# Shaping a helical minibinder against ThiS

A phenylalanine just ahead of the C-terminal glycines stood out in this site on the sulfur carrier protein ThiS. The starting design, a 91-residue minibinder, gathered several hydrophobic side chains around it and met the target through helix 3, the loop before it, and helix 4.

Target sequence: MQITLNGEPRQVNPGMTVAMLLEELSEATGRDPRGVAVERNLEIVPKSEHAFTVLEEGDRLELVQFVGGG

Starting design: SMSIEEMLRIVRELQEKVKKMDDEEVYKKWDEIIEIARELAEEIEDPGVDELVDRIASLPDEKRKKMAKRAILYLIEFFEVVAEILLEEEQ

Structure prediction before any mutation:
Amino acid sequence: MQITLNGEPRQVNPGMTVAMLLEELSEATGRDPRGVAVERNLEIVPKSEHAFTVLEEGDRLELVQFVGGG
Amino acid sequence: SMSIEEMLRIVRELQEKVKKMDDEEVYKKWDEIIEIARELAEEIEDPGVDELVDRIASLPDEKRKKMAKRAILYLIEFFEVVAEILLEEEQ
């Protein structure tokens, strides 16, 4: 399943949530996954919705990350 | 200069005030709230924080009217998390 992450194509497993994606990114970067703001398909995804927002084929995600925690 | 504890207090106080507002009230106070957010961002000096403030502040007027409360609470929540991370790093 393919999504766009900050303008770049990315393969993700079906059923992956925003929270799971942020955890994967955290493991790769070493940055705190709490420090990420998420917009999905031009809509804000609040932190309370990260665990319940299931990614779909062709989703466009824009992430903004707090850098200082790294 | 502002301590991280003072920043968190300001963020939580603003959060409580905004939670009691509706979209129309938040929309009317938009510039005031964004000014507070920019002052907090100036103290943090983080490119990610600066980017989020700019994105929310640049929302077109039509989106502001429809989702002012959701957008502002989202921004405030981000500041709260950032302040919590910074406090953990100071220990």
């Amino acid at each position: 399943m393919q999504i766009t992450l900050n303008g770049e194509p990315r393969q993700v497993n079906p059923g992956m949530t925003v929270a799971m994606l942020l955890e994967e990114l955290s493991e790769a970067t070493g940055r705190d996954p709490r420090g990420v703001a998420v917009e999905r398909n031009l809509e804000i995804v609040p932190k309370s919705e990260h665990a319940f927002t299931v990614l779909e084929e062709g989703d466009r995600l824009e992430l903004v990350q707090f850098v200082g925690g790294g | 200069s502002m301590s991280i504890e003072e920043m968190l207090r300001i963020v939580r106080e603003l959060q409580e005030k905004v939670k009691k507002m509706d979209d129309e009230e938040v929309y009317k106070k938009w510039d005031e709230i964004i000014e507070i957010a920019r002052e907090l961002a100036e103290e943090i000096e983080d490119p990610g924080v600066d980017e989020l403030v700019d994105r929310i502040a640049s929302l077109p007027d039509e989106k502001r009217k429809k989702m002012a409360k959701r957008a502002i609470l989202y921004l405030i929540e981000f500041f709260e998390v950032v302040a919590e991370i910074l406090l953990e790093e100071e220990q």

All structures and outcomes here were computed by modelling, and none was measured in an experiment. Residues of ThiS are marked "target", and all others belong to the binder.

## Helices 3 and 4 around target Ile44

Design 1, p.Met67Gln + p.Tyr74Gly, was predicted to boost binding over the start and became the running best. On helix 4, Met67 had only grazed target Glu43 and Ile44, whereas Gln67 lay against target Glu43 and hydrogen-bonded to the backbone of target Leu42. Gly74 gave up the tyrosine's packing against target Ala37, Ile44 and Pro46 and its bond to the target Val38 backbone. Meanwhile Leu52 reached target Val64 and Ile56 reached target Ile44. Removing the ring may have let helix 3 settle closer, though neither swap was tested alone.

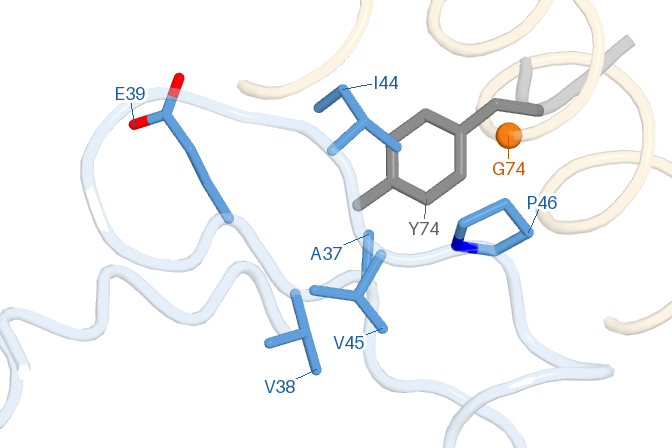
The p.Tyr74Gly swap near target Ala37, Val38, Ile44 and Pro46, with the old side chain in gray, the new residue in orange and the target's in blue. Throughout, dashed lines are the polar contacts of just the one model drawn; the text counts only contacts that most of the models share.

With p.Leu52Phe + p.Arg55Lys in design 2, computed binding went up, and both swaps were carried forward. On helix 3, Phe52 kept the leucine's contacts with target Ala37 and Val64 and added target Ile44, suggesting that a broad ring covered this hydrophobic patch better. Lys55 preserved the arginine's salt bridge to target Glu39.

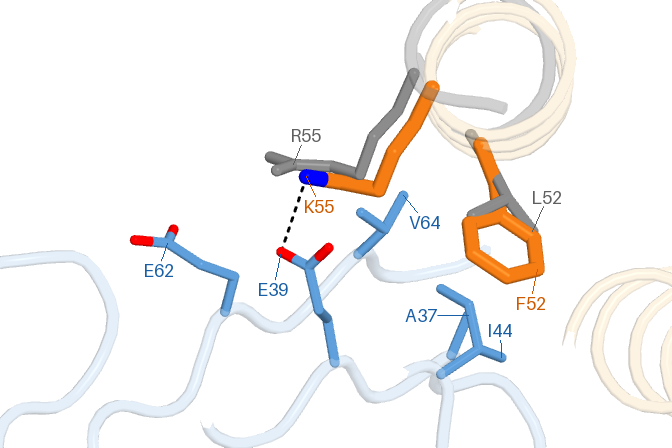
The p.Leu52Phe + p.Arg55Lys swaps with target Ala37, Glu39, Ile44 and Val64.

## The rim at target Arg34

Design 3, p.Ile44Val + p.Glu88Lys, was predicted to diminish binding and was dropped. Position 44, on helix 2, only brushed target Phe66 with either side chain. Near the end of helix 4, Glu88 had formed a salt bridge with target Arg34, and lysine put a like charge there instead. That repulsion seemed the likelier cause.

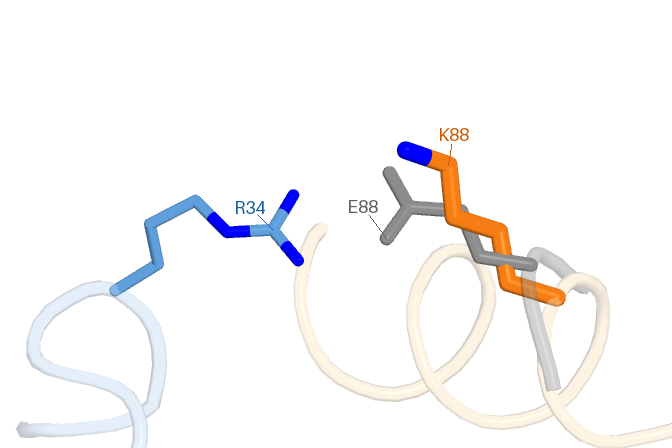
The p.Glu88Lys swap beside target Arg34.

## Helix 3 and its neighbours on helix 4

Design 4 made the reversion p.Phe52Leu, and computed binding went down. Leucine still met target Ala37 and Val64 but fell short of target Ile44, and Glu77 lost a hydrogen bond to target Ser48. This single swap isolated the value of Phe52, which stayed.

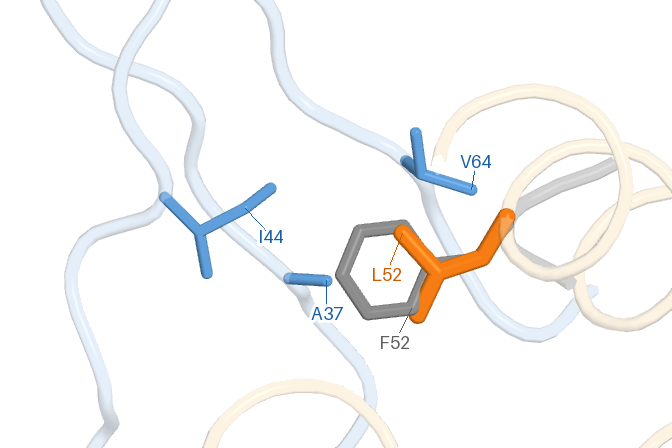
The p.Phe52Leu swap with target Ala37, Ile44 and Val64.

In design 5, p.Lys55Leu was predicted to diminish binding. Leucine rested against target Glu39 but could not pair with its charge. New contacts from Lys63 to target Leu42 and from Lys66 to target Glu43 apparently did not make up for the lost salt bridge and the lost bond from Glu77 to target Ser48. Lys55 was retained.

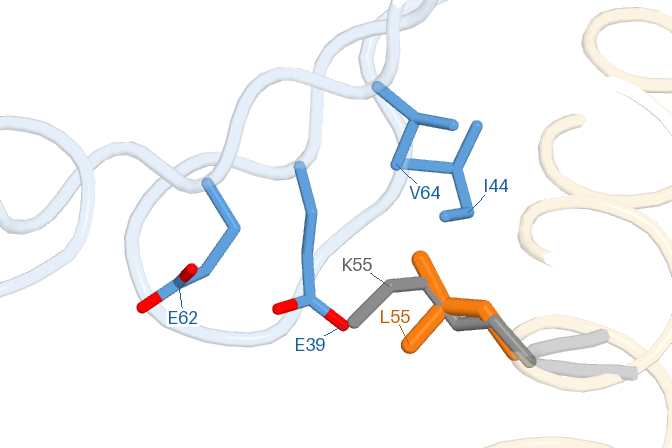
The p.Lys55Leu swap among target Glu39, Ile44, Glu62 and Val64.

For design 6, p.Phe52Leu + p.Gln67Ser, computed binding went down, and neither swap was kept. Leu52 held only target Ala37. In the running best, Gln67 hydrogen-bonded to the backbone of target Leu42 and Ile44, while serine, probably too short, found no lasting partner. Because Leu52 alone had already been unfavorable, the serine's share was uncertain.

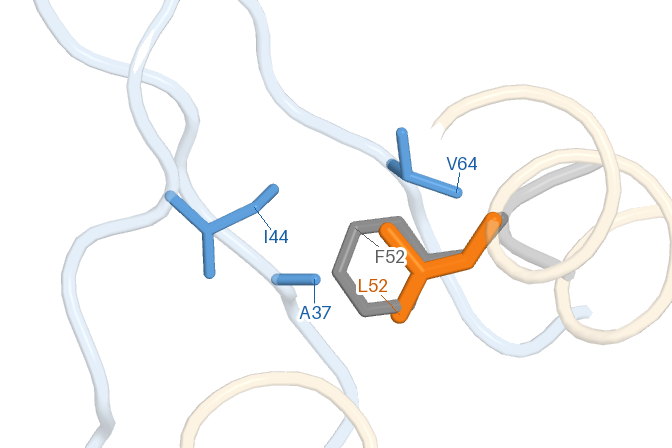
The p.Phe52Leu swap of design 6, facing target Ala37, Ile44 and Val64.

Design 7, p.Val49Phe + p.Lys66Arg, was predicted to diminish binding and was set aside. Val49 had leaned on target Phe66, but the larger ring made no stable target contact. Arg66 gained a salt bridge to target Glu43 that the lysine had lacked, so an added charge pair was no guarantee of improvement.

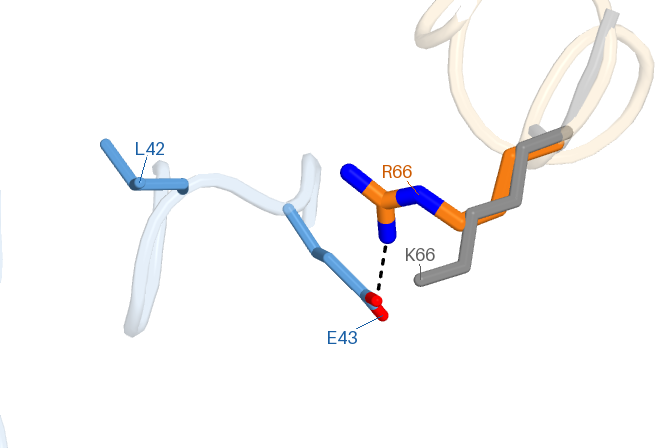
The p.Lys66Arg swap next to target Leu42 and Glu43.

With p.Phe52Tyr + p.Ala71Gly in design 8, computed binding went down sharply, leaving design 2 the running best. Tyr52 kept target Ala37 but lost target Ile44 and Val64, perhaps because its hydroxyl suited the nonpolar patch poorly. Gly71, like alanine, only skimmed target Ile44 and may have loosened helix 4. The links from Arg70 to target Glu43 and from Glu77 to target Ser48 also disappeared.

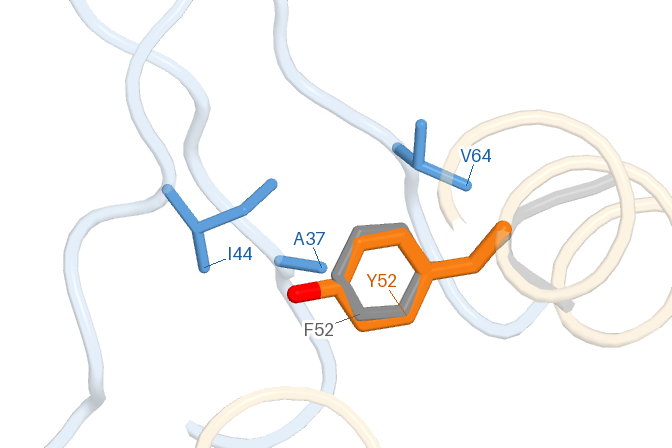
The p.Phe52Tyr swap with target Ala37, Ile44 and Val64.

## Helix 4 along target Arg34 to Glu49

Design 9, p.Val81Gly, was predicted to boost binding greatly and became the running best. Valine had sat against target Arg34 and Lys47, which glycine hardly reached. In exchange, Leu73 met target Pro46, Phe78 met target Gly35, and Glu84 formed a salt bridge with target Arg34, although Val49 left target Phe66. The branched valine had probably acted as a spacer that held the rest of the helix away.

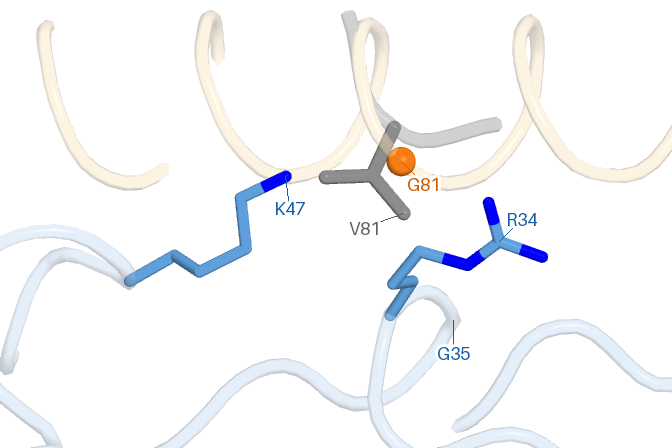
The p.Val81Gly swap near target Arg34, Gly35 and Lys47.

Design 10 combined p.Arg70Pro + p.Phe78Tyr, and computed binding went far down. Arg70 had formed salt bridges with target Glu43 and Glu49 and bonded to the target Ile44 backbone. Proline, which tends to disrupt helices, kept only the contact with target Pro46. Tyr78 traded packing against target Phe66 for a bond to its backbone, and Gln67 lost its bond to target Leu42. Either swap could have been responsible, and both were discarded.

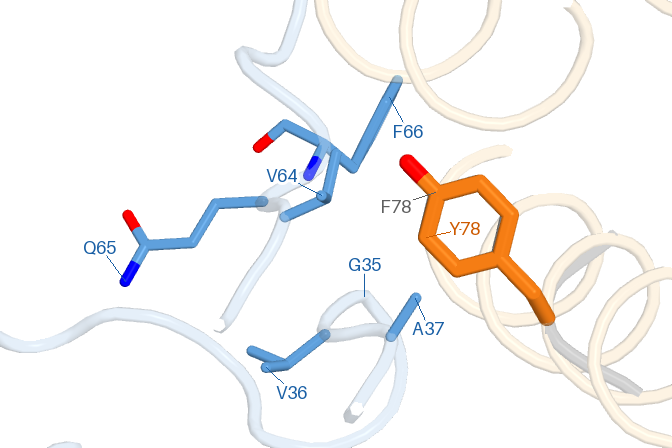
The p.Phe78Tyr swap with target Gly35, Val36, Ala37 and Phe66.

In design 11, p.Glu77Asp left computed binding about level, so the running best stood. The shorter acid lost the hydrogen bonds to target Ser48 but still touched target Lys47 and bonded to its backbone. The bonds to target Ser48 therefore appeared dispensable.

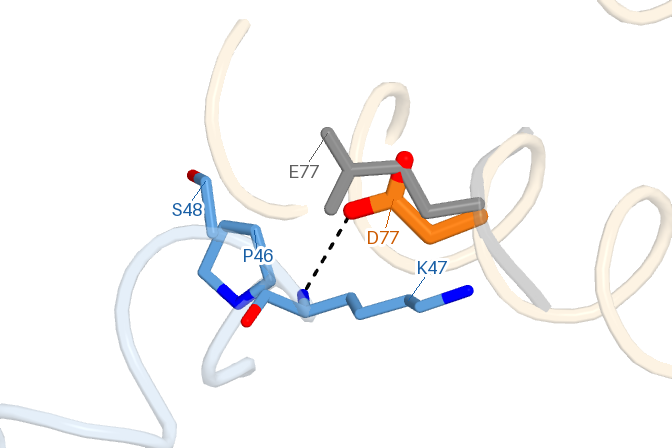
The p.Glu77Asp swap beside target Pro46, Lys47 and Ser48.

Design 12, p.Glu77Ala + p.Glu80Asp, was predicted to diminish binding greatly and was not kept. Alanine could not accept hydrogen bonds from target Lys47 and Ser48, and Asp80 lost the glutamate's salt bridge to target Lys47. Leu73 also came off target Pro46. Taken with design 11, this suggested that an acidic hold on target Lys47 mattered, without showing which swap cost more.

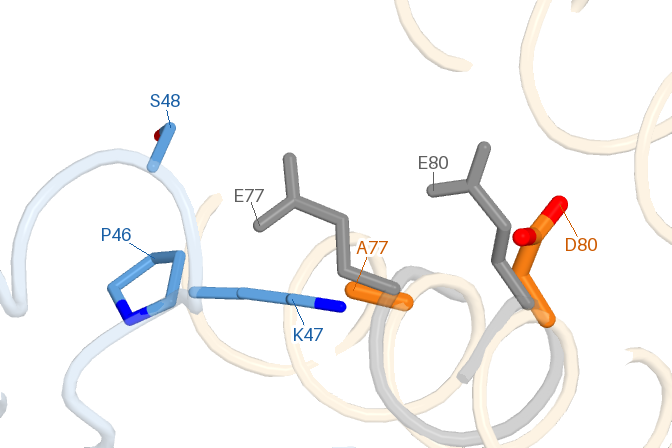
The p.Glu77Ala + p.Glu80Asp swaps beside target Pro46, Lys47 and Ser48.

## The backbone of the target's tail and loops

With p.Asp46Pro + p.Glu77Pro in design 13, computed binding went down steeply, and the pair was rejected. Asp46, in the loop before helix 3, had bonded to the backbone of target Val67 and Gly68, as Glu77 had to that of target Lys47 and Ser48. Proline side chains cannot make such bonds, and Pro77 may have distorted helix 4. The binder could not be placed reliably, so its new contacts were unknown.

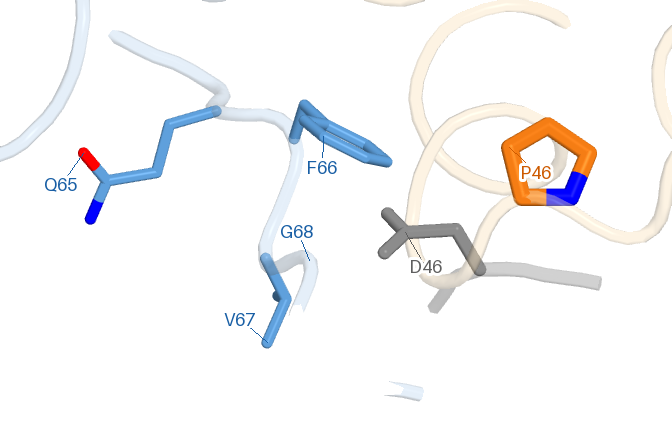
The p.Asp46Pro swap, overlaid on the earlier design's pose, with target Phe66, Val67 and Gly68.

Design 14, p.Gln67Val, was predicted to diminish binding severely, so Gln67 stayed. The modelled placement was again too uncertain to read. Valine lacks the amide that had bonded to the backbone of target Leu42 and Ile44, and it suits helices less well, either of which could explain the drop.

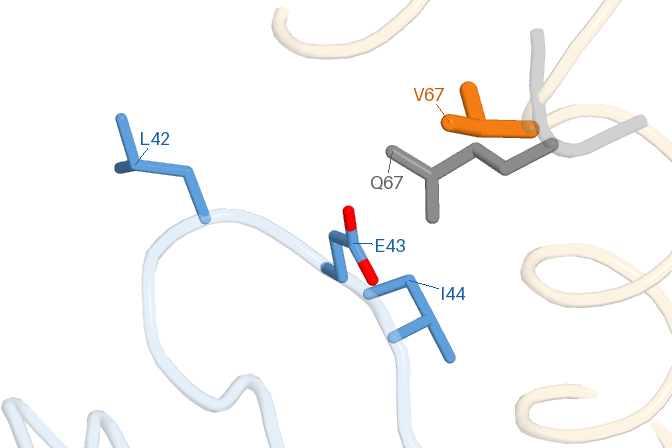
The p.Gln67Val swap, overlaid on the earlier design's pose, with target Leu42, Glu43 and Ile44.

For design 15, p.Lys55Arg + p.Gln67Ile, computed binding went down, and design 9 remained the running best. Arg55 maintained the salt bridge to target Glu39 and touched target Val64. Ile67 lost the glutamine's backbone bonds and made no persistent contact, which made it the more plausible cause.

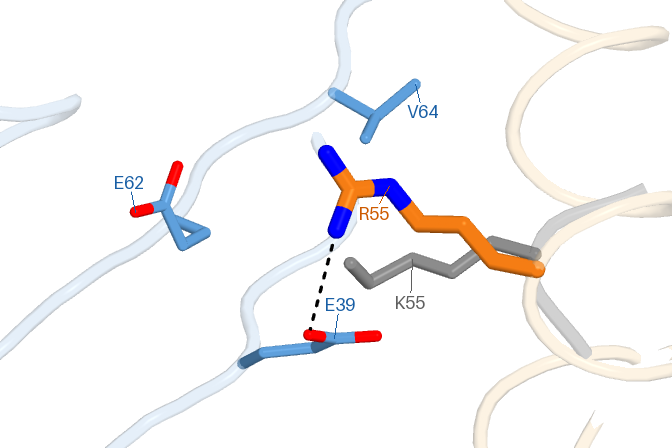
The p.Lys55Arg swap with target Glu39, Glu62 and Val64.

## The hydrophobic centre and its polar edge

Design 16, p.Ala71Ile + p.Glu80Gln, was predicted to diminish binding greatly and was dropped. Ala71 nestled against target Ile44 in the running best, yet the larger isoleucine scarcely touched it, and Gln67 lost its backbone bonds. The extra bulk may have pushed the helix away. Neutral Gln80 also gave up the salt bridge to target Lys47.

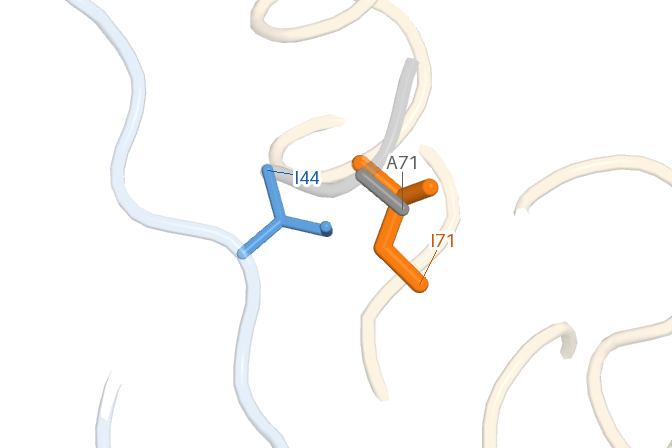
The p.Ala71Ile swap facing target Ile44.

In design 17, p.Lys66Glu + p.Phe78Trp sent computed binding far down, and neither swap was adopted. Trp78 kept the contacts with target Gly35, Val36, Ala37 and Phe66 and added a bond to the target Gly35 backbone. Glu66 lost only a glancing contact with target Glu43, while Glu88 came near the like-charged target Asp32. Repulsion or crowding was possible, but the contacts did not explain so large a loss.

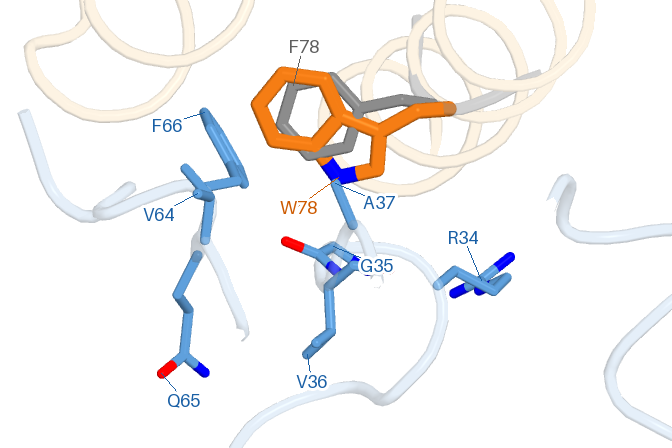
The p.Phe78Trp swap among target Gly35, Val36, Ala37 and Phe66.

Design 18, p.Gly48Asp + p.Phe52Ile, was predicted to diminish binding sharply and was discarded. Ile52 reached only target Ala37. Asp48 pressed against target Gln65, which glycine had merely skirted, and Asp46 lost its hold on target Val67 and Gly68. A side chain at position 48 may have displaced the tail, although the two swaps were not separated.

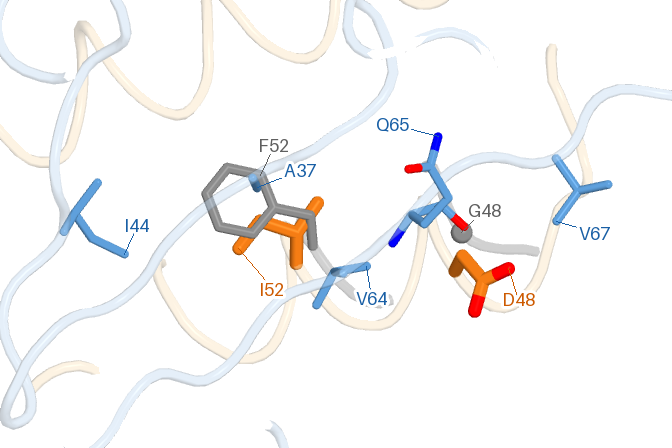
The p.Gly48Asp + p.Phe52Ile swaps with target Ala37, Ile44, Val64, Gln65 and Val67.

With p.Arg70His in design 19, computed binding was essentially unchanged, and Arg70 stayed. Histidine lost the salt bridges to target Glu43 and Glu49 and the bond to the target Ile44 backbone. It still covered target Pro46, and it touched and hydrogen-bonded to target Glu49, which apparently sufficed.

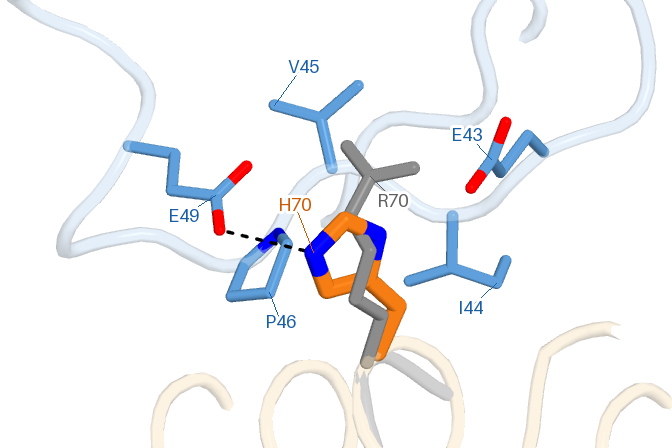
The p.Arg70His swap near target Glu43, Ile44, Pro46 and Glu49.

## The whole interface

Design 9 was the best overall, with predicted binding far above that of the start. It carried p.Leu52Phe + p.Arg55Lys + p.Met67Gln + p.Tyr74Gly + p.Val81Gly.

Final design: SMSIEEMLRIVRELQEKVKKMDDEEVYKKWDEIIEIARELAEEIEDPGVDEFVDKIASLPDEKRKKQAKRAILGLIEFFEGVAEILLEEEQ

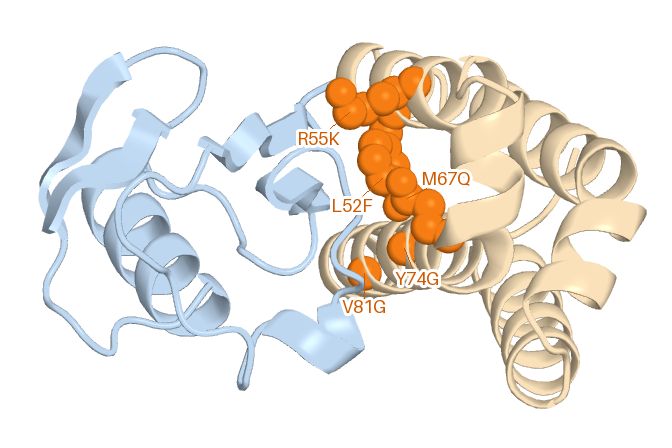
The final complex, with the target in pale blue, the binder in pale orange and the side chains that differ from the start as orange spheres.

The predictions favored a binder lying close against ThiS. Single swaps supported phenylalanine at 52 across target Ala37, Ile44 and Val64, a positive charge at 55 for target Glu39, glutamine at 67 for the backbone of target Leu42 and Ile44, and glycine at 81. Combined swaps pointed less firmly to small residues at 48, 71 and 74, Asp46 at the target's tail, Phe78 against target Phe66, acids at 77 and 80 for target Lys47, and an acid at 88 for target Arg34. Aspartate at 77 and histidine at 70 were tolerated.

The predictions disfavored designs with aliphatic residues or tyrosine at 52, short or nonpolar residues at 67, larger rings at 78, charge reversals at 66 or 88, or prolines in helix 4. They also favored judging a side chain by its effect on the whole interface, since removing one that touched the target could bring its neighbours into contact.